The target is a BolA family transcriptional regulator from Gammaproteobacteria.

Target sequence: MSIQQSINASLKESFNPTELIIKNQSHLHKNHDEYRENSHFSVTIVSKCFEGISRINRHKMVYNSLRALLKKNIHALKIKAMTPQEYS

Starting nanobody binder, numbered sequentially along the chain: QVQLQESGGGLVQAGGSLRLSCAASGYTGSTYFNGWYRQAPGKEREFVAAIFGRDYTIYADSVKGRFTISRDNAKNTVYLQMNSLKPEDTAVYYCAAQFYSRSGPLYWGQGTQVTVSS

Predicted starting complex, target first:
Amino acid sequence: MSIQQSINASLKESFNPTELIIKNQSHLHKNHDEYRENSHFSVTIVSKCFEGISRINRHKMVYNSLRALLKKNIHALKIKAMTPQEYS
Amino acid sequence: QVQLQESGGGLVQAGGSLRLSCAASGYTGSTYFNGWYRQAPGKEREFVAAIFGRDYTIYADSVKGRFTISRDNAKNTVYLQMNSLKPEDTAVYYCAAQFYSRSGPLYWGQGTQVTVSS
Repeated sequence: MSIQQSINASLKESFNPTELIIKNQSHLHKNHDEYRENSHFSVTIVSKCFEGISRINRHKMVYNSLRALLKKNIHALKIKAMTPQEYS
Repeated sequence: QVQLQESGGGLVQAGGSLRLSCAASGYTGSTYFNGWYRQAPGKEREFVAAIFGRDYTIYADSVKGRFTISRDNAKNTVYLQMNSLKPEDTAVYYCAAQFYSRSGPLYWGQGTQVTVSS
């Protein structure tokens, strides 16, 4: 299972999102000292469980769900976490 | 059909403790999200704590270190242990849940009153 497939599976399990868009952006950082394949991801995630929850806490929720992957391979994770009402 | 019922609210002096429970009925699947929210008179409902995924937890800054959320999946019950209570914690506390096999909005309980006297 690729890192991107693992991100997708973990976020679906934790948030049952109505929208989930994952972009591998590692190639945009290939000249950095810290460059690694599958190291930079952008995530747009829409879930009802973000209702009433601050942007900072939504980020923490997403990071918590991906903690094992963040320790191993992911260097940077850009998160856009919204409710369905915010997304429409 | 699916119903959430809060219990364990009441009147307590500042510095005291309460344990809230939220029991789910009318559903036999597992949840992926359980949350506690509260609403004080004249204020908007605010987030308190959540347990989600593989029992990851998150807390509002105002309750961090004092409140602990947990759940017992065998009993379909979620708990909120509230320690070192302050008058500012006075509110109606609502539990919310979302289930893997259900679409639609969050399910909400009826609420339980917590009153903390100075």

All structures and binding effects here are computed predictions, not experimental measurements.

## Round 1: All three CDRs

The binder's Tyr32 rests against target Phe15 and Asn16, its Phe52 against Phe15 and Met61, and its Phe99 and Arg102 graze Asn16. In the computational model, do Tyr32→Asp, Phe52→Ser, Phe99→Tyr and Arg102→Phe tighten or loosen the complex?

Prediction: They loosen it greatly, leaving no reliable pose. Stripping two aromatic rings from around target Phe15 is a likely cause, though no single mutation can be blamed. The starting design remains the template, the best design so far, on which each round builds.

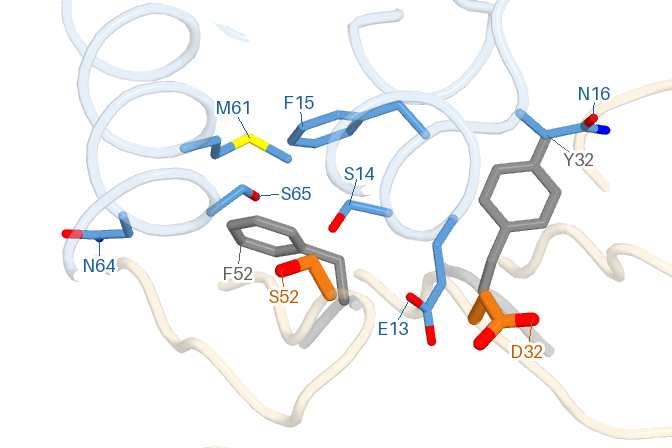
Tyr32→Asp and Phe52→Ser near target Phe15, Asn16 and Met61, with old side chains gray, new ones orange and target residues blue. Only one of the repeated predictions is pictured each time, with dashes for its possible hydrogen bonds; the text goes by what most predictions agree on, which may be fewer bonds.

## Round 2: Positions 58 and 101

Binder Ile58 lies against Asn57, Lys60 and Met61 on a target helix, while binder Ser101 has no lasting contact. Do Ile58→Asn and Ser101→Arg reduce the binder's hold?

Prediction: Yes, the hold is sharply reduced, and the binder cannot be placed with confidence. A polar amide probably substitutes poorly for isoleucine against methionine and the hydrocarbon stem of lysine, but this round cannot separate the two mutations.

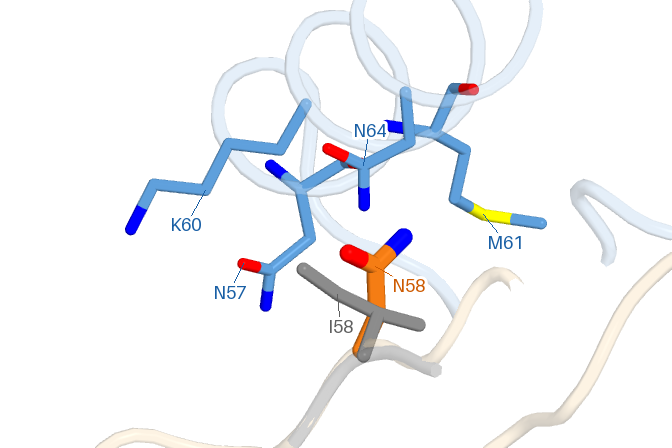
Ile58→Asn, overlaid on the template's pose, beside target Asn57, Lys60 and Met61.

## Round 3: Position 52

Would Phe52→Asn alone, replacing the binder ring that meets target Phe15 and Met61, disrupt binding?

Prediction: Yes, binding is severely disrupted, and no convincing complex forms. This time the loss belongs to one position. Both target side chains are nonpolar, so a small amide presumably covers less of them and gives up its water for little return.

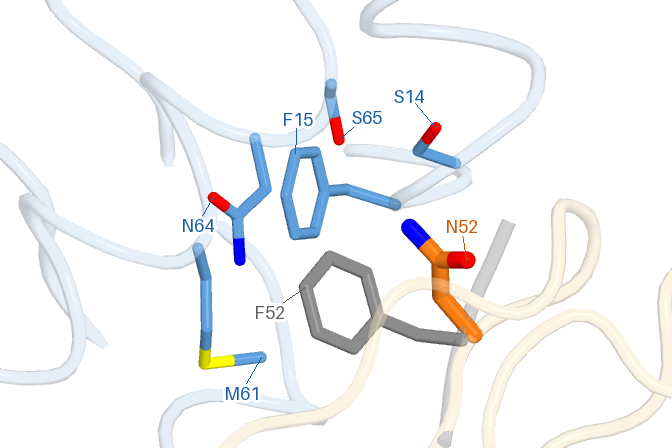
Phe52→Asn, overlaid on the template's pose, near target Phe15 and Met61.

## Round 4: Positions 53 and 99

Binder Gly53 just reaches target Ser14, and binder Phe99 brushes target Asn16. Do Gly53→Leu and Phe99→Tyr tighten or loosen the modelled complex?

Prediction: They loosen it greatly, and the binder's position becomes uncertain. Glycine fits tight spaces and allows backbone angles that other residues resist, so leucine may crowd the target or distort CDR2. The added hydroxyl at 99 could also contribute.

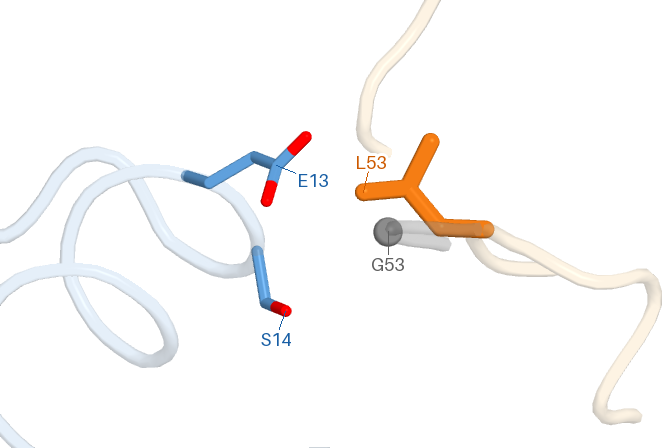
Gly53→Leu beside target Glu13 and Ser14.

## Round 5: Positions 57 to 59 and 100

The backbone of binder Thr57 hydrogen-bonds to target Asn64, its neighbor Ile58 covers target Asn57, Lys60 and Met61, and binder Tyr59 skims Asn57. Binder Tyr100 leans on target Glu13 and hydrogen-bonds to its backbone. Do Thr57→Phe, Ile58→Asp, Tyr59→Pro and Tyr100→Ile weaken the hold?

Prediction: Yes, the hold is far weaker, with no dependable pose. Burying a charge at 58 and constraining the backbone with proline are both plausible causes, as is losing the tyrosine's hydrogen bond.

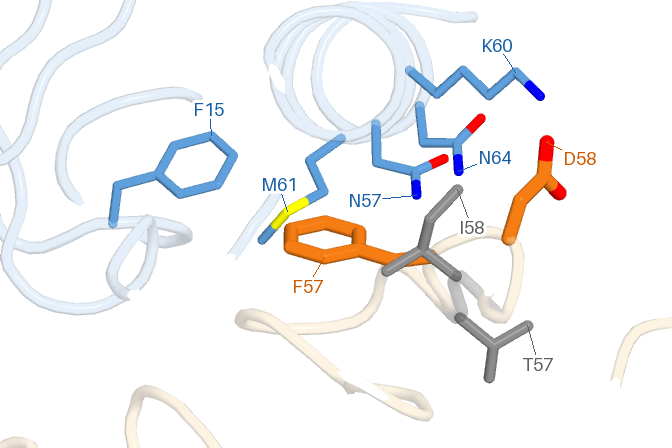
Thr57→Phe and Ile58→Asp, overlaid on the template's pose, near target Asn57, Lys60, Met61 and Asn64.

## Round 6: Positions 32, 52, 53 and 100

The binder's Tyr32 and Phe52 both touch target Phe15, while its Gly53 and Tyr100 adjoin target Ser14 and Glu13, respectively. Would Tyr32→Arg, Phe52→Arg, Gly53→His and Tyr100→Asp disrupt binding?

Prediction: Yes, binding is badly disrupted, and no clear arrangement emerges. Arginines may be too polar for the surface around target Phe15, and aspartate could repel target Glu13, but their effects are entangled.

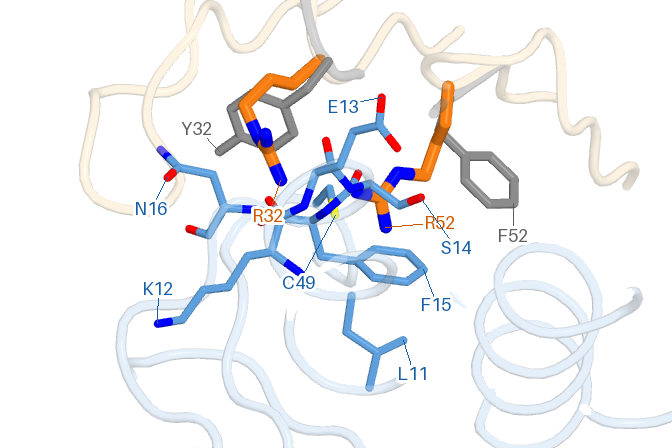
Phe52→Arg and Tyr32→Arg, overlaid on the template's pose, near target Glu13, Phe15 and Asn16.

## Round 7: Position 56 and CDR3

Binder Tyr56 lies against target Asn64 and Ser65. In CDR3, Ser101 has no regular partner, and Gly104 and Pro105 graze target Lys48. Do Tyr56→Gly, Ser101→Arg, Gly104→His and Pro105→Gly tighten or loosen the modelled complex?

Prediction: They tighten it, and all four enter the template.

The new residues touch little: Gly56 brushes target Asn64, His104 and Gly105 brush target Lys48, and Arg101 finds no stable contact. Elsewhere, binder Phe52 gains packing against target Asn64, and binder Leu106 against target Glu51. Binder Tyr32 trades target Phe15 for Glu13, with which binder Tyr100 loses its packing and hydrogen bond. The gain may therefore come from the loops settling differently.

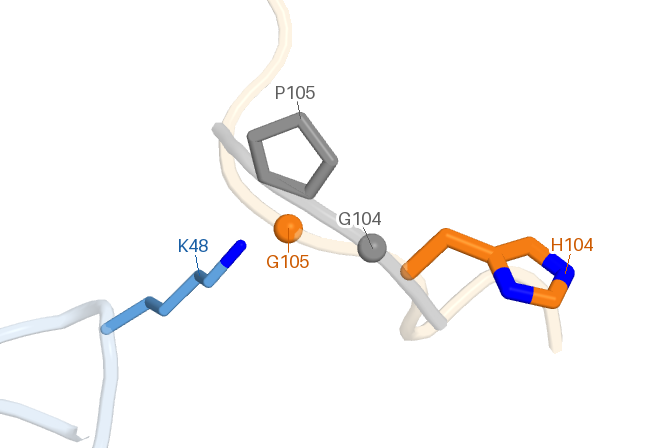
Gly104→His and Pro105→Gly beside target Lys48.

## Round 8: Position 58

In the new template, binder Ile58 still meets target Asn57, Lys60 and Met61. Does Ile58→Asn on its own reduce the hold?

Prediction: Yes, the hold is greatly reduced. The binder adopts another pose, with its Asn58 hydrogen-bonded to the backbone of target Gly52. That bond apparently cannot replace the nonpolar packing, and this mutation may well have been enough to cause the loss in round 2.

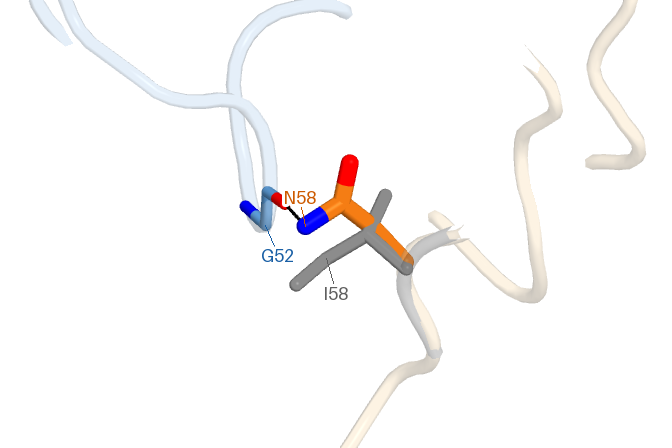
Ile58→Asn near target Gly52, with the template overlaid on the new pose.

## Round 9: Positions 56 and 58

Binder Gly56 lightly touches target Asn64, and binder Ile58 sits against target Asn57, Lys60 and Met61. Would Gly56→Ser and Ile58→Ser disrupt binding?

Prediction: Yes, binding is heavily disrupted. The pose changes, with Ser58 hydrogen-bonding to the backbone of target Gly52 and Ser56 making no persistent contact. The resemblance to round 8 points toward position 58, without clearing position 56.

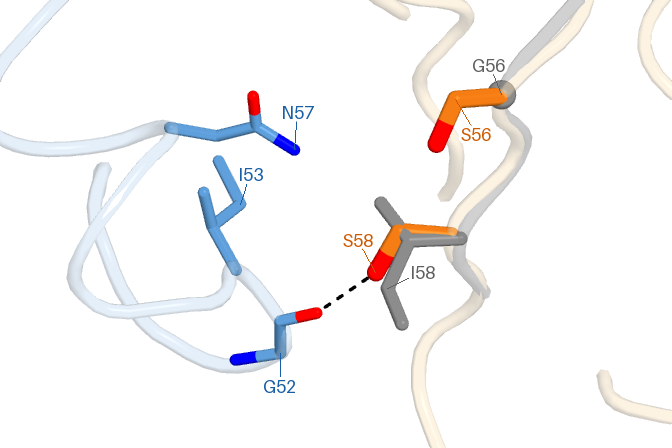
Ile58→Ser and Gly56→Ser with target Gly52, Ile53 and Asn57, the template overlaid on the new pose.

## Round 10: Position 56

Binder Gly56 has only a glancing contact with target Asn64. Does Gly56→Tyr, which restores the starting residue, tighten or loosen the modelled complex?

Prediction: It loosens the complex, so glycine stays. Yet the tyrosine lies against target Asn64 and hydrogen-bonds to its backbone, so the contacts do not explain the result. Perhaps glycine lets CDR2 take a less strained shape, which would make it part of the gain in round 7.

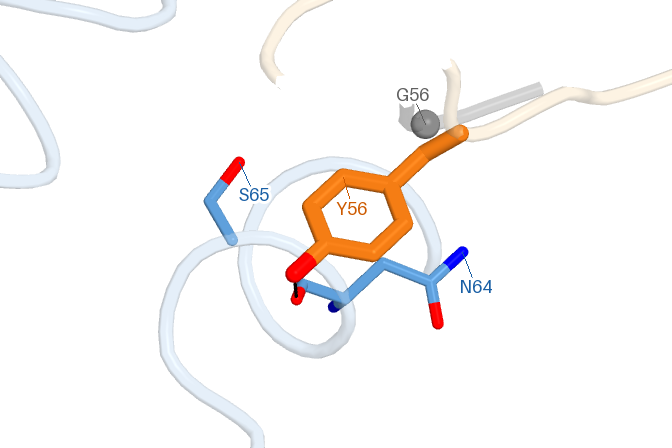
Gly56→Tyr beside target Asn64 and Ser65.

## Round 11: Positions 53, 58, 98 and 104

The binder's Gly53 and His104 skim target Ser14 and Lys48, respectively. Its Ile58 rests on the target helix bearing Met61, and its Gln98 on target Cys49. Do Gly53→Leu, Ile58→Pro, Gln98→Arg and His104→Phe weaken the hold?

Prediction: Yes, drastically, and no trustworthy pose remains. Positions 53 and 58 both feature in earlier losses, so the CDR2 mutations are the likelier causes, though those in CDR3 may add to the damage.

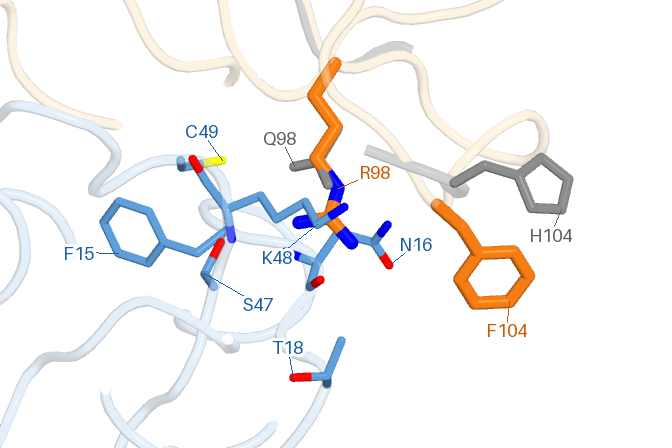
Gln98→Arg and His104→Phe, overlaid on the template's pose, near target Asn16, Lys48 and Cys49.

## Round 12: Position 33

Binder Phe33 nestles among target Cys49, Ile53 and Met61. Would Phe33→Asp disrupt binding?

Prediction: Yes, binding is severely disrupted, and the binder finds no definite position. These target side chains form a hydrophobic patch. Aspartate probably both uncovers it and brings a charge to a place with nothing to balance it.

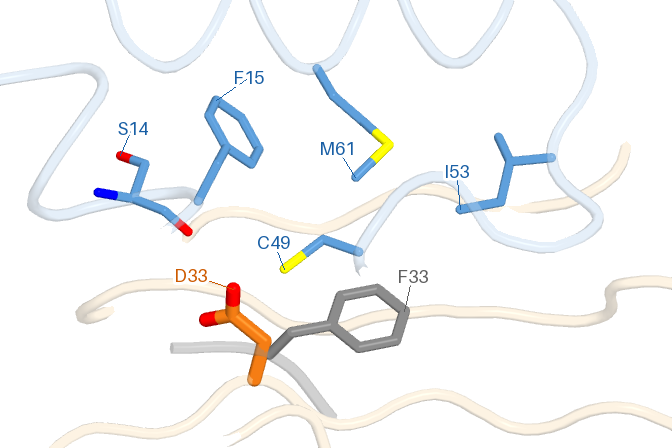
Phe33→Asp, overlaid on the template's pose, near target Cys49, Ile53 and Met61.

## Round 13: Leucine at 52

Binder Phe52 now contacts target Phe15, Met61 and Asn64. Does Phe52→Leu tighten or loosen the modelled complex?

Prediction: It loosens the complex greatly, leaving the pose in doubt. Leucine is nonpolar, yet it loses heavily, as asparagine does in round 3. The site seems to need the size and flat shape of the ring as well as its hydrophobicity.

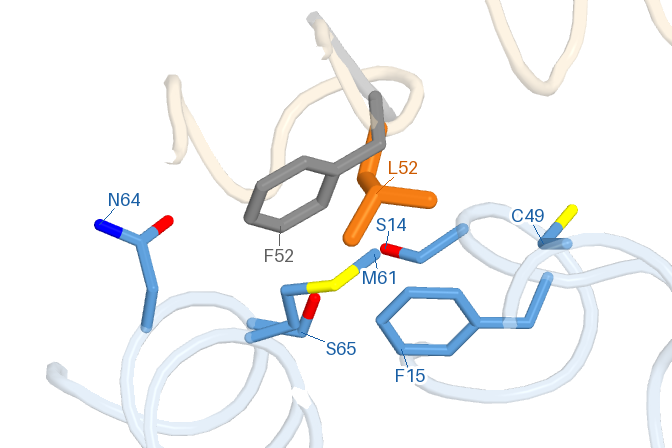
Phe52→Leu, overlaid on the template's pose, near target Phe15, Met61 and Asn64.

## Round 14: Positions 53 and 106

Binder Gly53 grazes target Ser14, and binder Leu106 lies against target Lys48 and Glu51. Do Gly53→Phe and Leu106→Tyr reduce the hold?

Prediction: Yes, the hold is much reduced, with no credible docking. Either ring could be too bulky for its site. Every variant so far that replaces Gly53 fares badly, but each carries other mutations too.

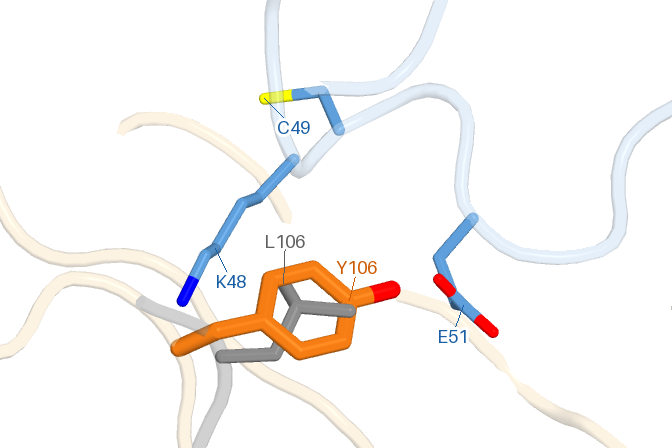
Leu106→Tyr, overlaid on the template's pose, near target Lys48, Cys49 and Glu51.

## Round 15: Positions 33, 52, 53 and 98

The binder's Phe33 and Phe52 share the patch around target Met61, its Gly53 borders target Ser14, and its Gln98 meets target Cys49. Would Phe33→Tyr, Phe52→Tyr, Gly53→Asn and Gln98→His disrupt binding?

Prediction: Yes, binding is badly disrupted, and no reliable complex appears. Tyrosine keeps the ring but adds a hydroxyl that may be costly to bury. Since two other positions also change, this does not establish that tyrosine is at fault.

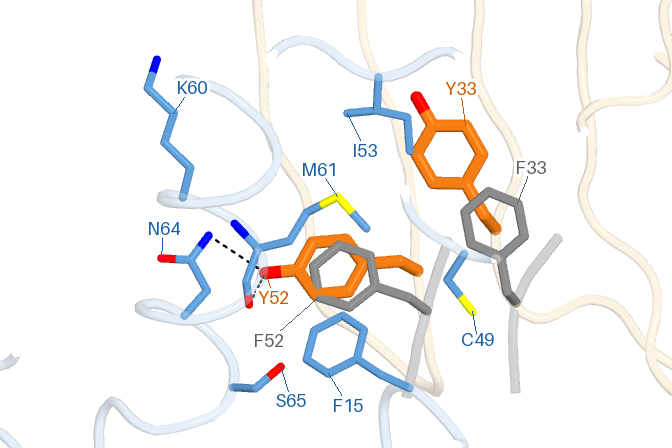
Phe52→Tyr and Phe33→Tyr near target Phe15, Cys49, Ile53 and Met61.

## Round 16: Threonine at 58

Binder Ile58 presses against target Asn57, Lys60 and Met61. Does Ile58→Thr tighten or loosen the modelled complex?

Prediction: It loosens the complex greatly. Like asparagine and serine, threonine hydrogen-bonds to the backbone of target Gly52 in an altered pose. It branches as isoleucine does but is shorter and polar, which suggests that this position depends on nonpolar bulk.

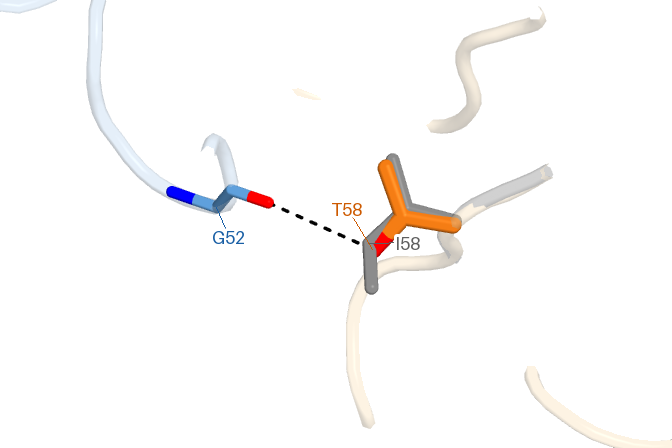
Ile58→Thr near target Gly52, with the template overlaid on the new pose.

## Round 17: Position 30

Binder Ser30, in CDR1, has no consistent contact with the target. Does Ser30→Arg reduce the hold?

Prediction: No, the hold becomes firmer, and Arg30 joins the template. It forms a salt bridge with target Glu13. The long, positive side chain probably helps by reaching a negative charge that serine cannot, without giving up an existing contact.

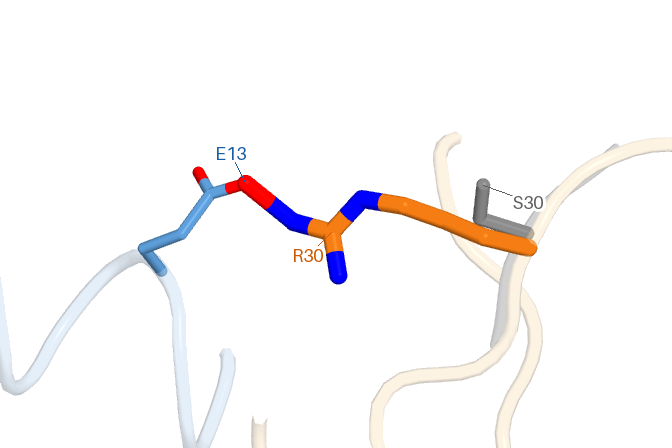
Ser30→Arg beside target Glu13.

## Round 18: Positions 32 and 98

Binder Tyr32 now rests on target Glu13, Ser14 and Asn16, while binder Gln98 only brushes target Phe15, Asn16, Lys48 and Cys49. Would Tyr32→Gly and Gln98→Asn disrupt binding?

Prediction: No, they enhance binding, and both are kept.

Gly32 scarcely reaches target Glu13 and Ser14, but Asn98 hydrogen-bonds to target Asn16 and fits against it and Cys49. The backbone of binder Ser103 also bonds to Asn16, binder His104 bonds to the backbone of target Pro17, and binder Leu106 trades target Glu51 for Cys49. The smaller residues may let CDR3 draw closer, though neither can be credited alone.

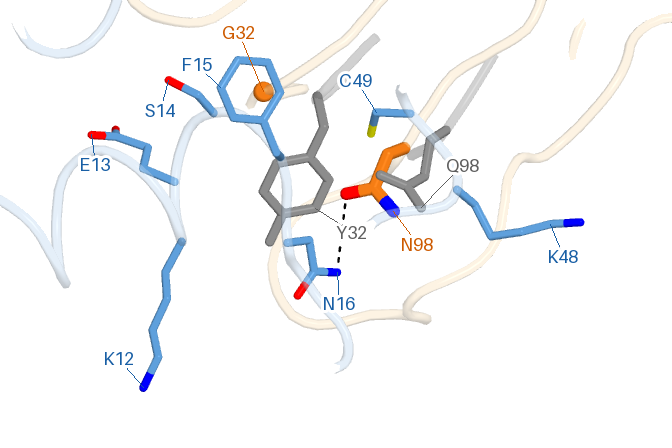
Tyr32→Gly and Gln98→Asn near target Glu13, Ser14, Asn16 and Cys49.

## What does this target want?

The best design combines the mutations of rounds 7, 17 and 18 and is predicted to bind far better than the start, with a confidently modelled interface.

Final sequence: QVQLQESGGGLVQAGGSLRLSCAASGYTGRTGFNGWYRQAPGKEREFVAAIFGRDGTIYADSVKGRFTISRDNAKNTVYLQMNSLKPEDTAVYYCAANFYRRSHGLYWGQGTQVTVSS

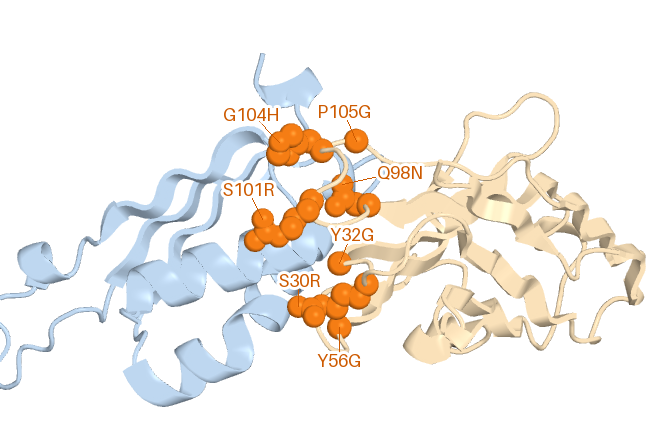
The final complex, with the target pale blue, the binder pale orange and side chains that differ from the start as orange spheres.

The predictions favor a nonpolar core around target Met61. Binder Phe33 also covers target Cys49 and Ile53, binder Phe52 reaches target Phe15 and Asn64, and binder Ile58 meets target Asn57 and Lys60. In the binder's framework, Phe47 touches target Ile53 and Tyr37 hydrogen-bonds to the backbone of target Glu51, though neither is tested by mutation.

Around that core, they favor arginine at binder position 30 to pair with target Glu13, and a CDR3 that offers hydrogen bonds to target Asn16 through Asn98, Ser103 and His104. Glycine is preferred to tyrosine at binder position 56, works at 32 alongside Asn98, and is the cautious choice at 53.

The changes to avoid, on these predictions, are a negative charge at binder position 33, a polar residue at 58, and loss of the ring at 52, even to a nonpolar residue such as leucine.